A glutamate sits midway along the helix that this antibody Fv faces on Rof, a transcriptional antiterminator from Gammaproteobacteria. Binding was never measured; every structure and outcome here is a computed prediction.

Target: MTDYRPISCALYSRYEVAILHRTPLRVRWRAADGVTHVETLTPEDLVTRDGEEFLVGHNGAGESRCLRLDRVATVPADAQASPA

Starting design: VH: DVQLQESGPSLVKPSQTLSLTCSVTGDSISRRALSWIRKFPGNRLEYMGYVLSSGETEYNPSLKSRISITRDTSKNQYYLDLNSVTTEDTATYYCANYLLRYWGQGTLVTVSA VL: DIVLTQSPATLSVTPGNSVSLSCRASQSIRRSLHWYQQKSHESPRLLIKAASRLASGIPSRFSGSGSGTDFTLSINSVETEDFGMYFCQQWGGGPITFGGGTKLEIK

Predicted structure:
């Protein structure tokens, strides 16, 4: 049973535009180990898997990301991860 | 297994509106975005514009607001209207997903008196 | 708009030989370039994504290289089903644009 809460169509379309234009996104997300990441992502796709929607992309180090849309936030371009 | 298929008239007279339908099978279009592209005689491809999952559109400036791209999610269809056509609008028209990864078969539209 | 210039316009080849097709961008598009094949009376087929990534179901005799402004599509040992048109397409800046195409034909 998933606890995924779909994002609005408006926000979904902002990701569609970013993917189309390869617009870098500064994103905040939290890893399974509890560490908060703030990084710049080159968005590549939106995918749906088992009723959950994900942003697919890669960061500046070339690492792949697949981030559930209800768990990622876009942040200002100069944002840094906050110390816990 | 998403498939796209264009349909509409093959002949349109100058000054009329060219109207095409893109029918989608294999998935709902509620979270999909779509582009229209055309290929002129002589093999030149022109990107025409897109419609997003939100219904928001963006058009190639070269079409000077003659273009309208719309959709009906209940029919799982997208539409292209191109107003005030001339013989220079003769082309094969394609719908494709907005990232141009999957294309329909294309439909030839001839604009002729 | 970013202009993509493909060369040559026509390339005649005997099956079994290898060929390279050029696409040049008027400004850097990094690796934001796709290659398409279009045979007569068919829709375009995606061959190469992001300059060098082979699309699903495409034979390994196709490859892509380049970044910035210079891009190459290579076909190792051309087969008879490879004849047709080849287009590059960019999404690295401004509106999406296509190259003028290269026709690959039998010599």

Binder residues are marked heavy or light, and unmarked residues are the target's. Numbering runs sequentially along each chain.

Does aspartate in place of both heavy Ser54 (hydrogen-bonded to Ser13) and light Arg31 (no lasting contact) improve predicted binding? Yes, and this becomes the working design. Heavy Asp54 keeps those bonds and packs against Cys9 and Ser13, while light Asp31 pairs with Arg22. Complementing that positive charge probably helps, though neither edit is isolated.

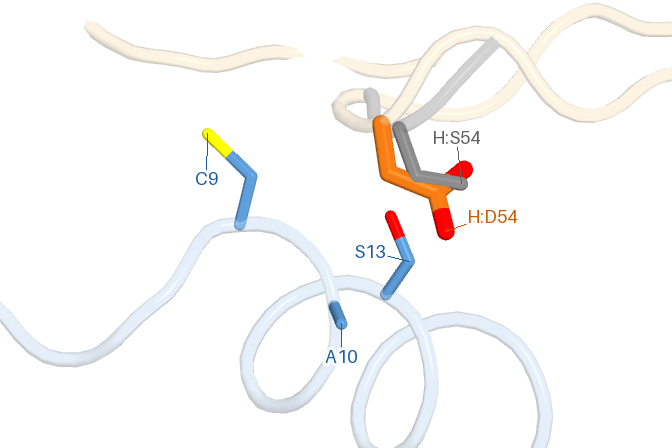
Aspartate (orange) in place of heavy Ser54 (gray), with target Cys9, Ala10 and Ser13 in blue. Throughout, dashed lines are the polar contacts of just the one model drawn; the text counts only contacts that most of the models share.

Do tyrosine in place of heavy Arg31 (touching Ile7, Tyr12 and Glu53) and arginine in place of heavy Tyr98 (against Glu16 and Leu20) loosen the modelled hold? Yes, greatly. No reliable pose emerges, so contacts cannot explain why.

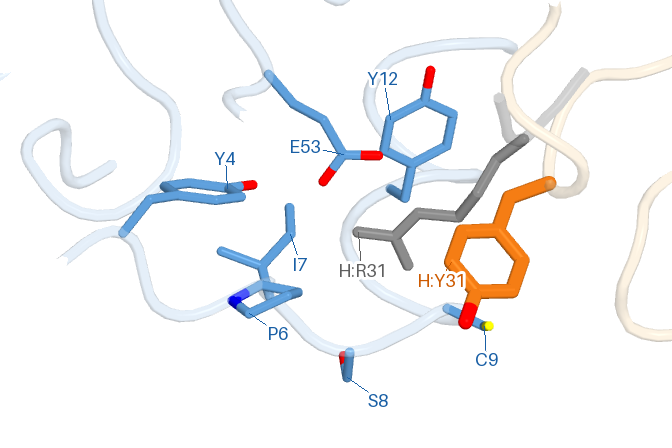
Tyrosine in place of heavy Arg31, overlaid on the earlier pose near Ile7, Tyr12 and Glu53.

Is association disrupted by glutamate in place of heavy Asp54 (on Cys9 and Ser13) and light Asp31 (paired with Arg22), isoleucine in place of heavy Leu99 (on Ile19 and Leu20), and valine in place of light Ala50 (grazing Arg22)? Yes, predicted association suffers badly. The Arg22 salt bridge and a Ser13 bond vanish, suggesting glutamate is too long, and heavy Ile99 touches Asp45 instead.

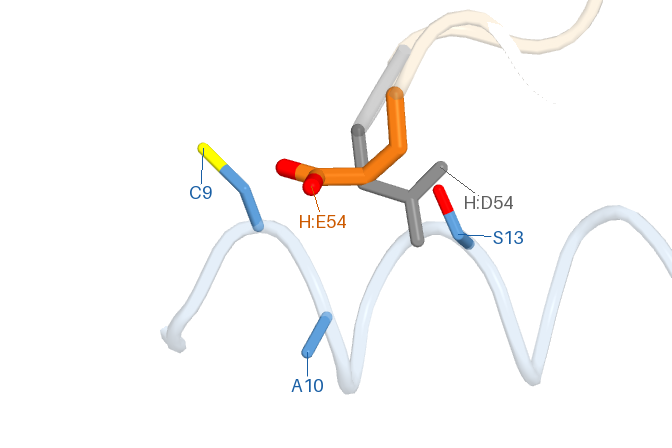
Glutamate in place of heavy Asp54, near Cys9 and Ser13.

Does binding improve with asparagine in place of heavy Ser53 (bonded to Ser13 and Glu16) and serine in place of heavy Asp54 (on Cys9 and Ser13) and heavy Arg101 (holding Glu44 and Asp45)? No, it is predicted to be far worse. Heavy Asn53 reaches Cys9, but a Glu16 bond and the Asp45 salt bridge disappear, both plausible costs.

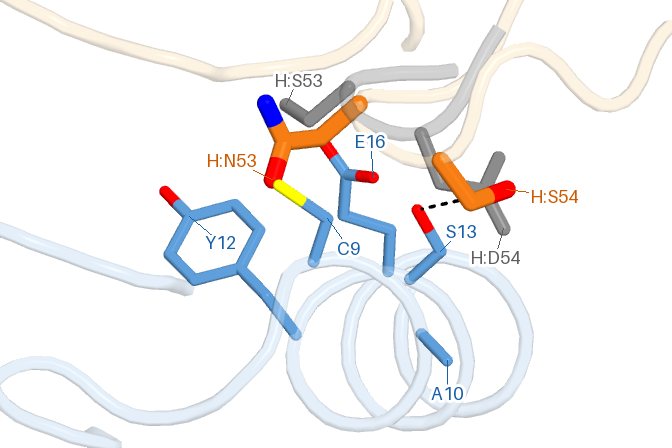
Asparagine and serine in place of heavy Ser53 and heavy Asp54, near Ser13 and Glu16.

Do arginine in place of heavy Ser53 (bonded to Ser13 and Glu16), isoleucine in place of heavy Tyr98 (on Glu16 and Leu20) and asparagine in place of light Trp91 (on Arg22) reduce the expected hold? Yes, it weakens. Heavy Arg53 pairs with Glu53 and light Asn91 bonds to Leu20's backbone, but lost bonds to the Ile7 and Glu16 backbones may outweigh them.

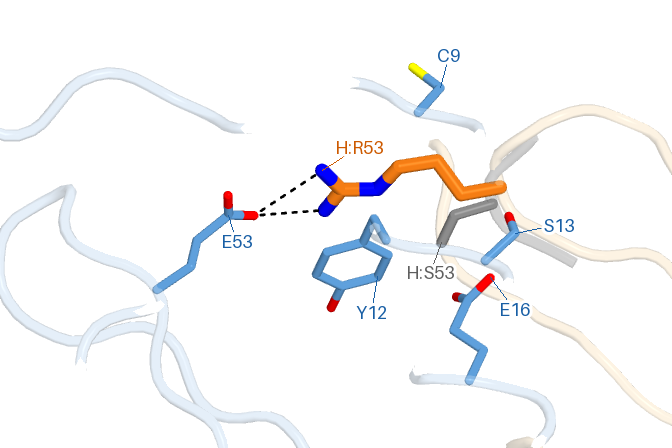
Arginine in place of heavy Ser53, near Tyr12 and Glu53.

Do arginine in place of heavy Ser28 (brushing Thr48) and leucine in place of heavy Tyr98 (on Glu16 and Leu20) disrupt computed association? Yes, it suffers. The pose shifts, and heavy Arg28 and heavy Arg32 take over Glu53 from heavy Arg31. Leucine still packs but lacks tyrosine's hydrogen bond, which may contribute.

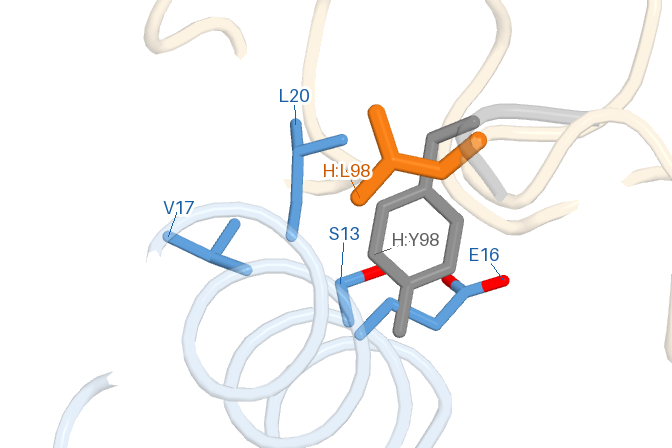
Leucine in place of heavy Tyr98 near Glu16 and Leu20, with the old binder overlaid on the new pose.

Do methionine in place of heavy Arg31 (on Ile7, Tyr12 and Glu53) and arginine in place of heavy Ser53 (bonded to Ser13 and Glu16) improve predicted binding? No, this candidate is roughly neutral and is set aside. Methionine finds no partner, but the new arginine covers Tyr12 and Glu53, apparently compensating.

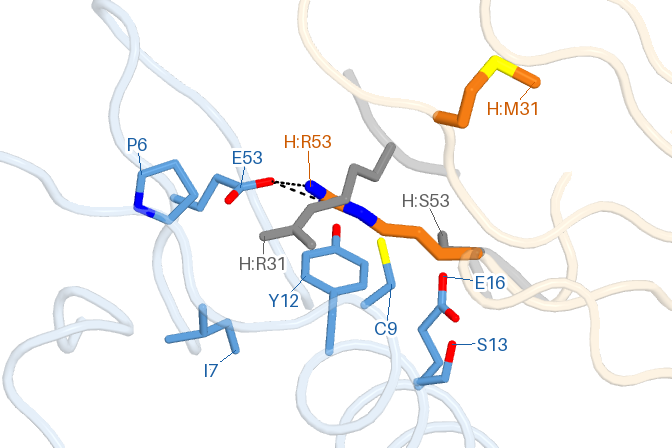
Methionine and arginine in place of heavy Arg31 and heavy Ser53, near Tyr12 and Glu53.

Is the hold reduced by glycine in place of heavy Ser30 (on Thr48), threonine in place of heavy Arg31 and heavy Arg101 (paired with Glu53 and Asp45, respectively), and glutamate in place of light Asp31 (paired with Arg22)? Yes, the modelled hold drops sharply. All four positions disengage and the pose moves, probably reflecting three lost salt bridges.

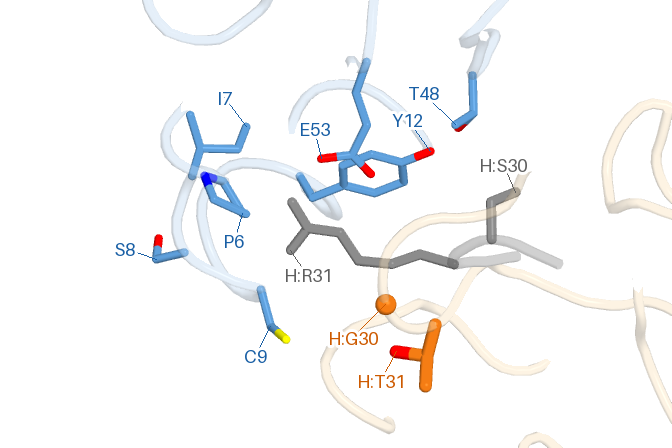
Glycine and threonine in place of heavy Ser30 and heavy Arg31, near Thr48 and Glu53.

Is association disrupted by glycine in place of heavy Ser30 (on Thr48), tyrosine in place of heavy Leu52 (on Ser13), leucine in place of heavy Asp54 (bonded to Ser13) and isoleucine in place of heavy Leu99 (on Ile19 and Leu20)? Yes, severe disruption is predicted. Tyrosine covers Glu16, Val17 and Leu20, seemingly too little to repay lost hydrogen bonds to Ser13, Glu16 and Glu44.

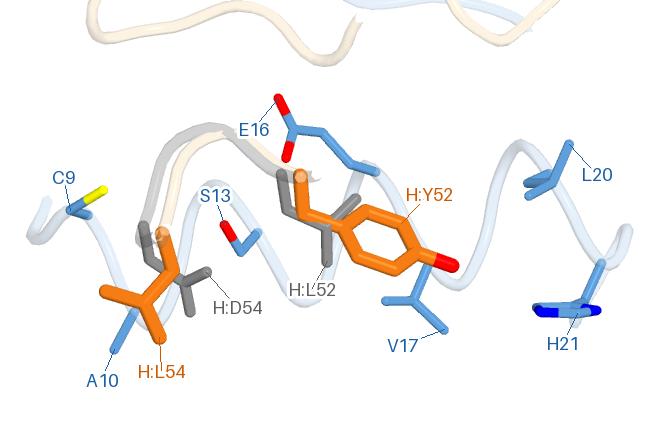
Tyrosine and leucine in place of heavy Leu52 and heavy Asp54, near Ser13 and Val17.

Does predicted binding improve with lysine in place of heavy Arg32 (grazing Glu16), arginine in place of heavy Ser53 (bonded to Ser13 and Glu16), and asparagine in place of light Ser32 and light Trp91 (both touching Arg22)? Yes, and all four enter the working design. Heavy Lys32 and light Asn91 bond to the Leu46 and Leu20 backbones, respectively, heavy Arg53 takes over Glu53, and light Asn32 packs against Arg22. The benefit may be shared.

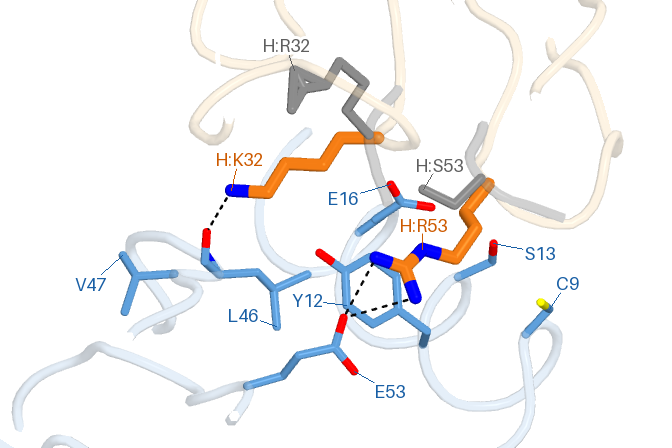
Lysine and arginine in place of heavy Arg32 and heavy Ser53, near Leu46 and Glu53.

Does the hold loosen with glutamine in place of heavy Lys32 (bonded to Leu46), isoleucine in place of heavy Tyr98 (now bonded to Asp45 and Leu46), tryptophan in place of light Asp31 (paired with Arg22) and tyrosine in place of light His34 (skimming Arg22)? Yes, the computed hold is far weaker. Tryptophan meets Glu44 and His58 in a shifted pose, but those polar links all break, a likely cause.

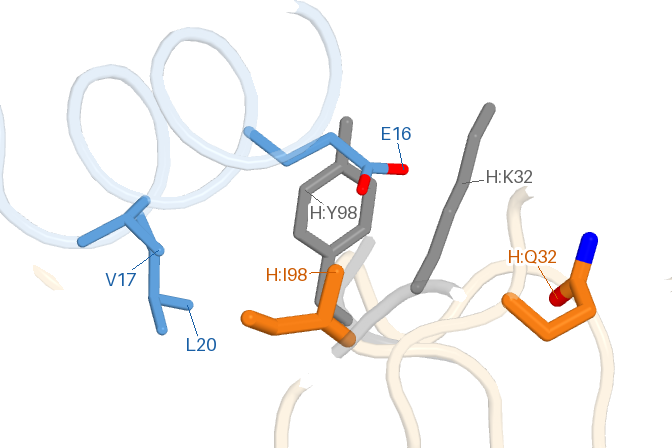
Glutamine and isoleucine in place of heavy Lys32 and heavy Tyr98 near Glu16 and Leu20, with the old binder overlaid on the new pose.

Do proline in place of heavy Leu52 (on Ser13, Glu16 and Val17), histidine in place of heavy Arg53 (on the helix and Glu53) and tryptophan in place of light Asn91 (bonded to Leu20) disrupt modelled association? Yes, severely. Proline scarcely reaches Ser13, histidine keeps only Cys9, and tryptophan merely rests on Leu20, suggesting a poorer fit along the helix.

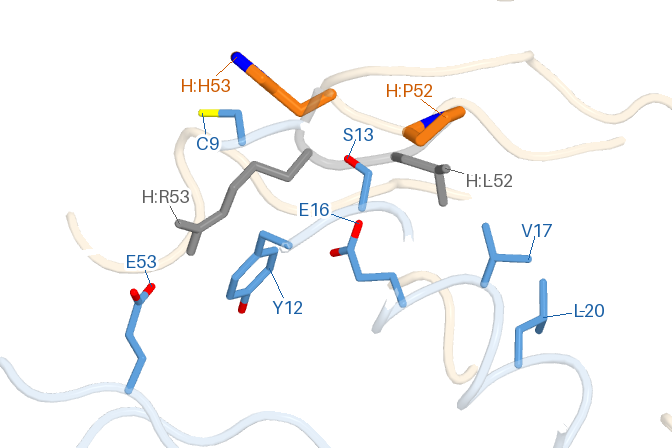
Proline and histidine in place of heavy Leu52 and heavy Arg53, near Cys9 and Ser13.

Do tryptophan in place of heavy Leu34 (no lasting contact) and isoleucine in place of heavy Tyr98 (on the helix, Asp45 and Leu46) improve binding? No, predicted binding worsens. Tryptophan finds no partner and isoleucine retains only Leu20; lost bonds to Asp45 and Leu46 may matter.

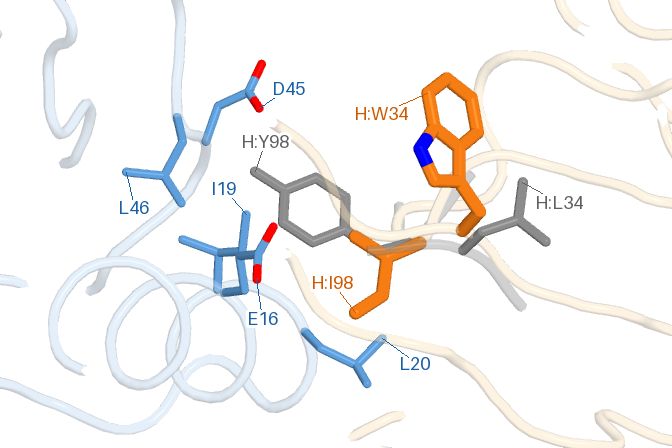
Tryptophan and isoleucine in place of heavy Leu34 and heavy Tyr98, near Leu20 and Leu46.

Is the hold reduced by isoleucine in place of heavy Tyr98 (on the helix, Asp45 and Leu46), valine in place of light Ile29 (no lasting contact) and glycine in place of light Ile96 (brushing Leu20)? No, the predicted hold becomes firmer, and the working design takes all three. Isoleucine again touches only Leu20, while heavy Asp27 and heavy Lys32 gain Thr48. Neither new light residue contacts the target steadily, so they may help by letting the loops resettle.

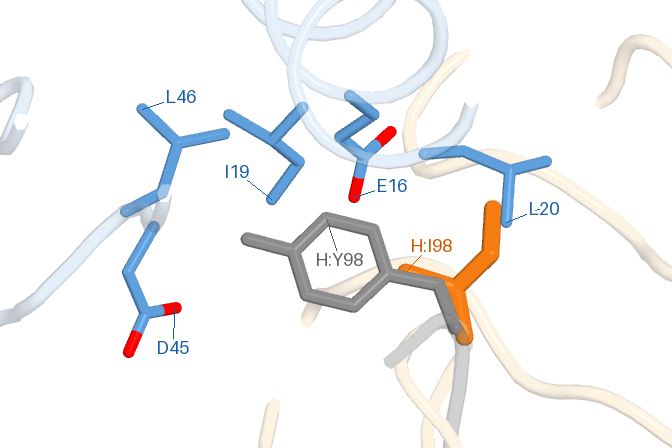
Isoleucine in place of heavy Tyr98, near Leu20 and Asp45.

Do phenylalanine in place of heavy Arg53 (paired with Glu53), threonine in place of heavy Asp54 (bonded to Ser13) and asparagine in place of heavy Arg101 (paired with Asp45) disrupt expected association? Yes, greatly. Phenylalanine keeps only Cys9, threonine only Ala10, and asparagine nothing. Heavy Arg31 reclaims Glu53, apparently without offsetting the other polar losses.

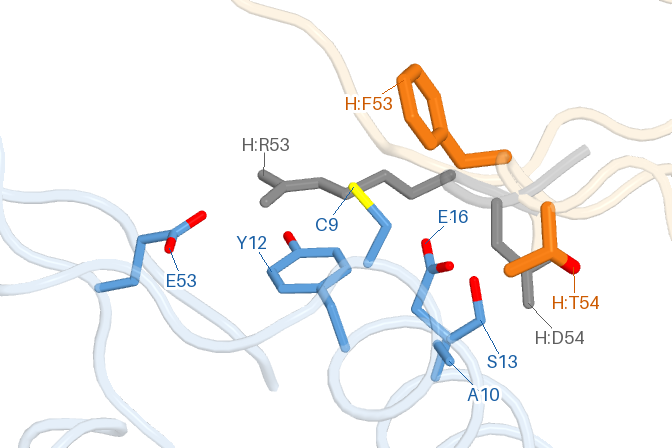
Phenylalanine and threonine in place of heavy Arg53 and heavy Asp54, near Cys9 and Ala10.

Does binding improve with alanine in place of heavy Leu99 (on Ile19 and Asp45) and arginine in place of light Asn32 and light Asn91 (both touching Leu20 and His21)? No, it is predicted to be far worse. Alanine loses Ile19, and both arginines press against Arg22, where light Arg91 probably meets charge repulsion.

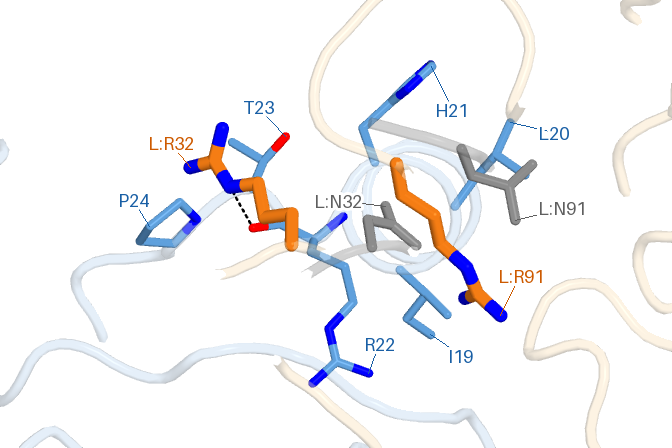
Arginine in place of light Asn32 and light Asn91, near His21 and Arg22.

The best design is the candidate that introduces light Val29 and light Gly96 alongside heavy Ile98, and it is predicted to bind far better than the start: VH: DVQLQESGPSLVKPSQTLSLTCSVTGDSISRKALSWIRKFPGNRLEYMGYVLRDGETEYNPSLKSRISITRDTSKNQYYLDLNSVTTEDTATYYCANILLRYWGQGTLVTVSA VL: DIVLTQSPATLSVTPGNSVSLSCRASQSVRDNLHWYQQKSHESPRLLIKAASRLASGIPSRFSGSGSGTDFTLSINSVETEDFGMYFCQQNGGGPGTFGGGTKLEIK

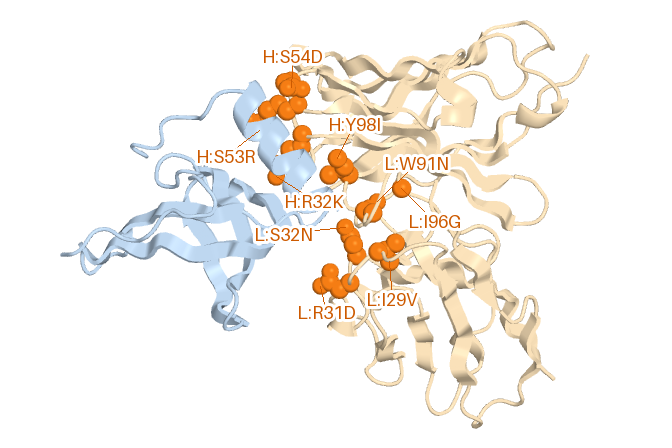
The final complex, with the target pale blue, the binder pale orange and changed side chains as orange spheres.

The predictions favor matched charges around the helix: heavy Arg53 for Glu53, heavy Arg101 for Asp45 and light Asp31 for Arg22. They also favor hydrogen bonds from heavy Asp54 to Ser13, from heavy Lys32 to Leu46 and Thr48, and from light Asn32 and light Asn91 around His21. Heavy Leu52, heavy Leu99 and heavy Ile98 cover nonpolar Val17, Ile19 and Leu20, although that isoleucine gains only alongside the two smaller light residues.

Since edits always come in groups, the warnings are inferences: avoid crowding Arg22 with positive charge, lengthening the aspartates, dropping salt bridges without replacement, or trading the Ser13 hydrogen bonds for nonpolar bulk.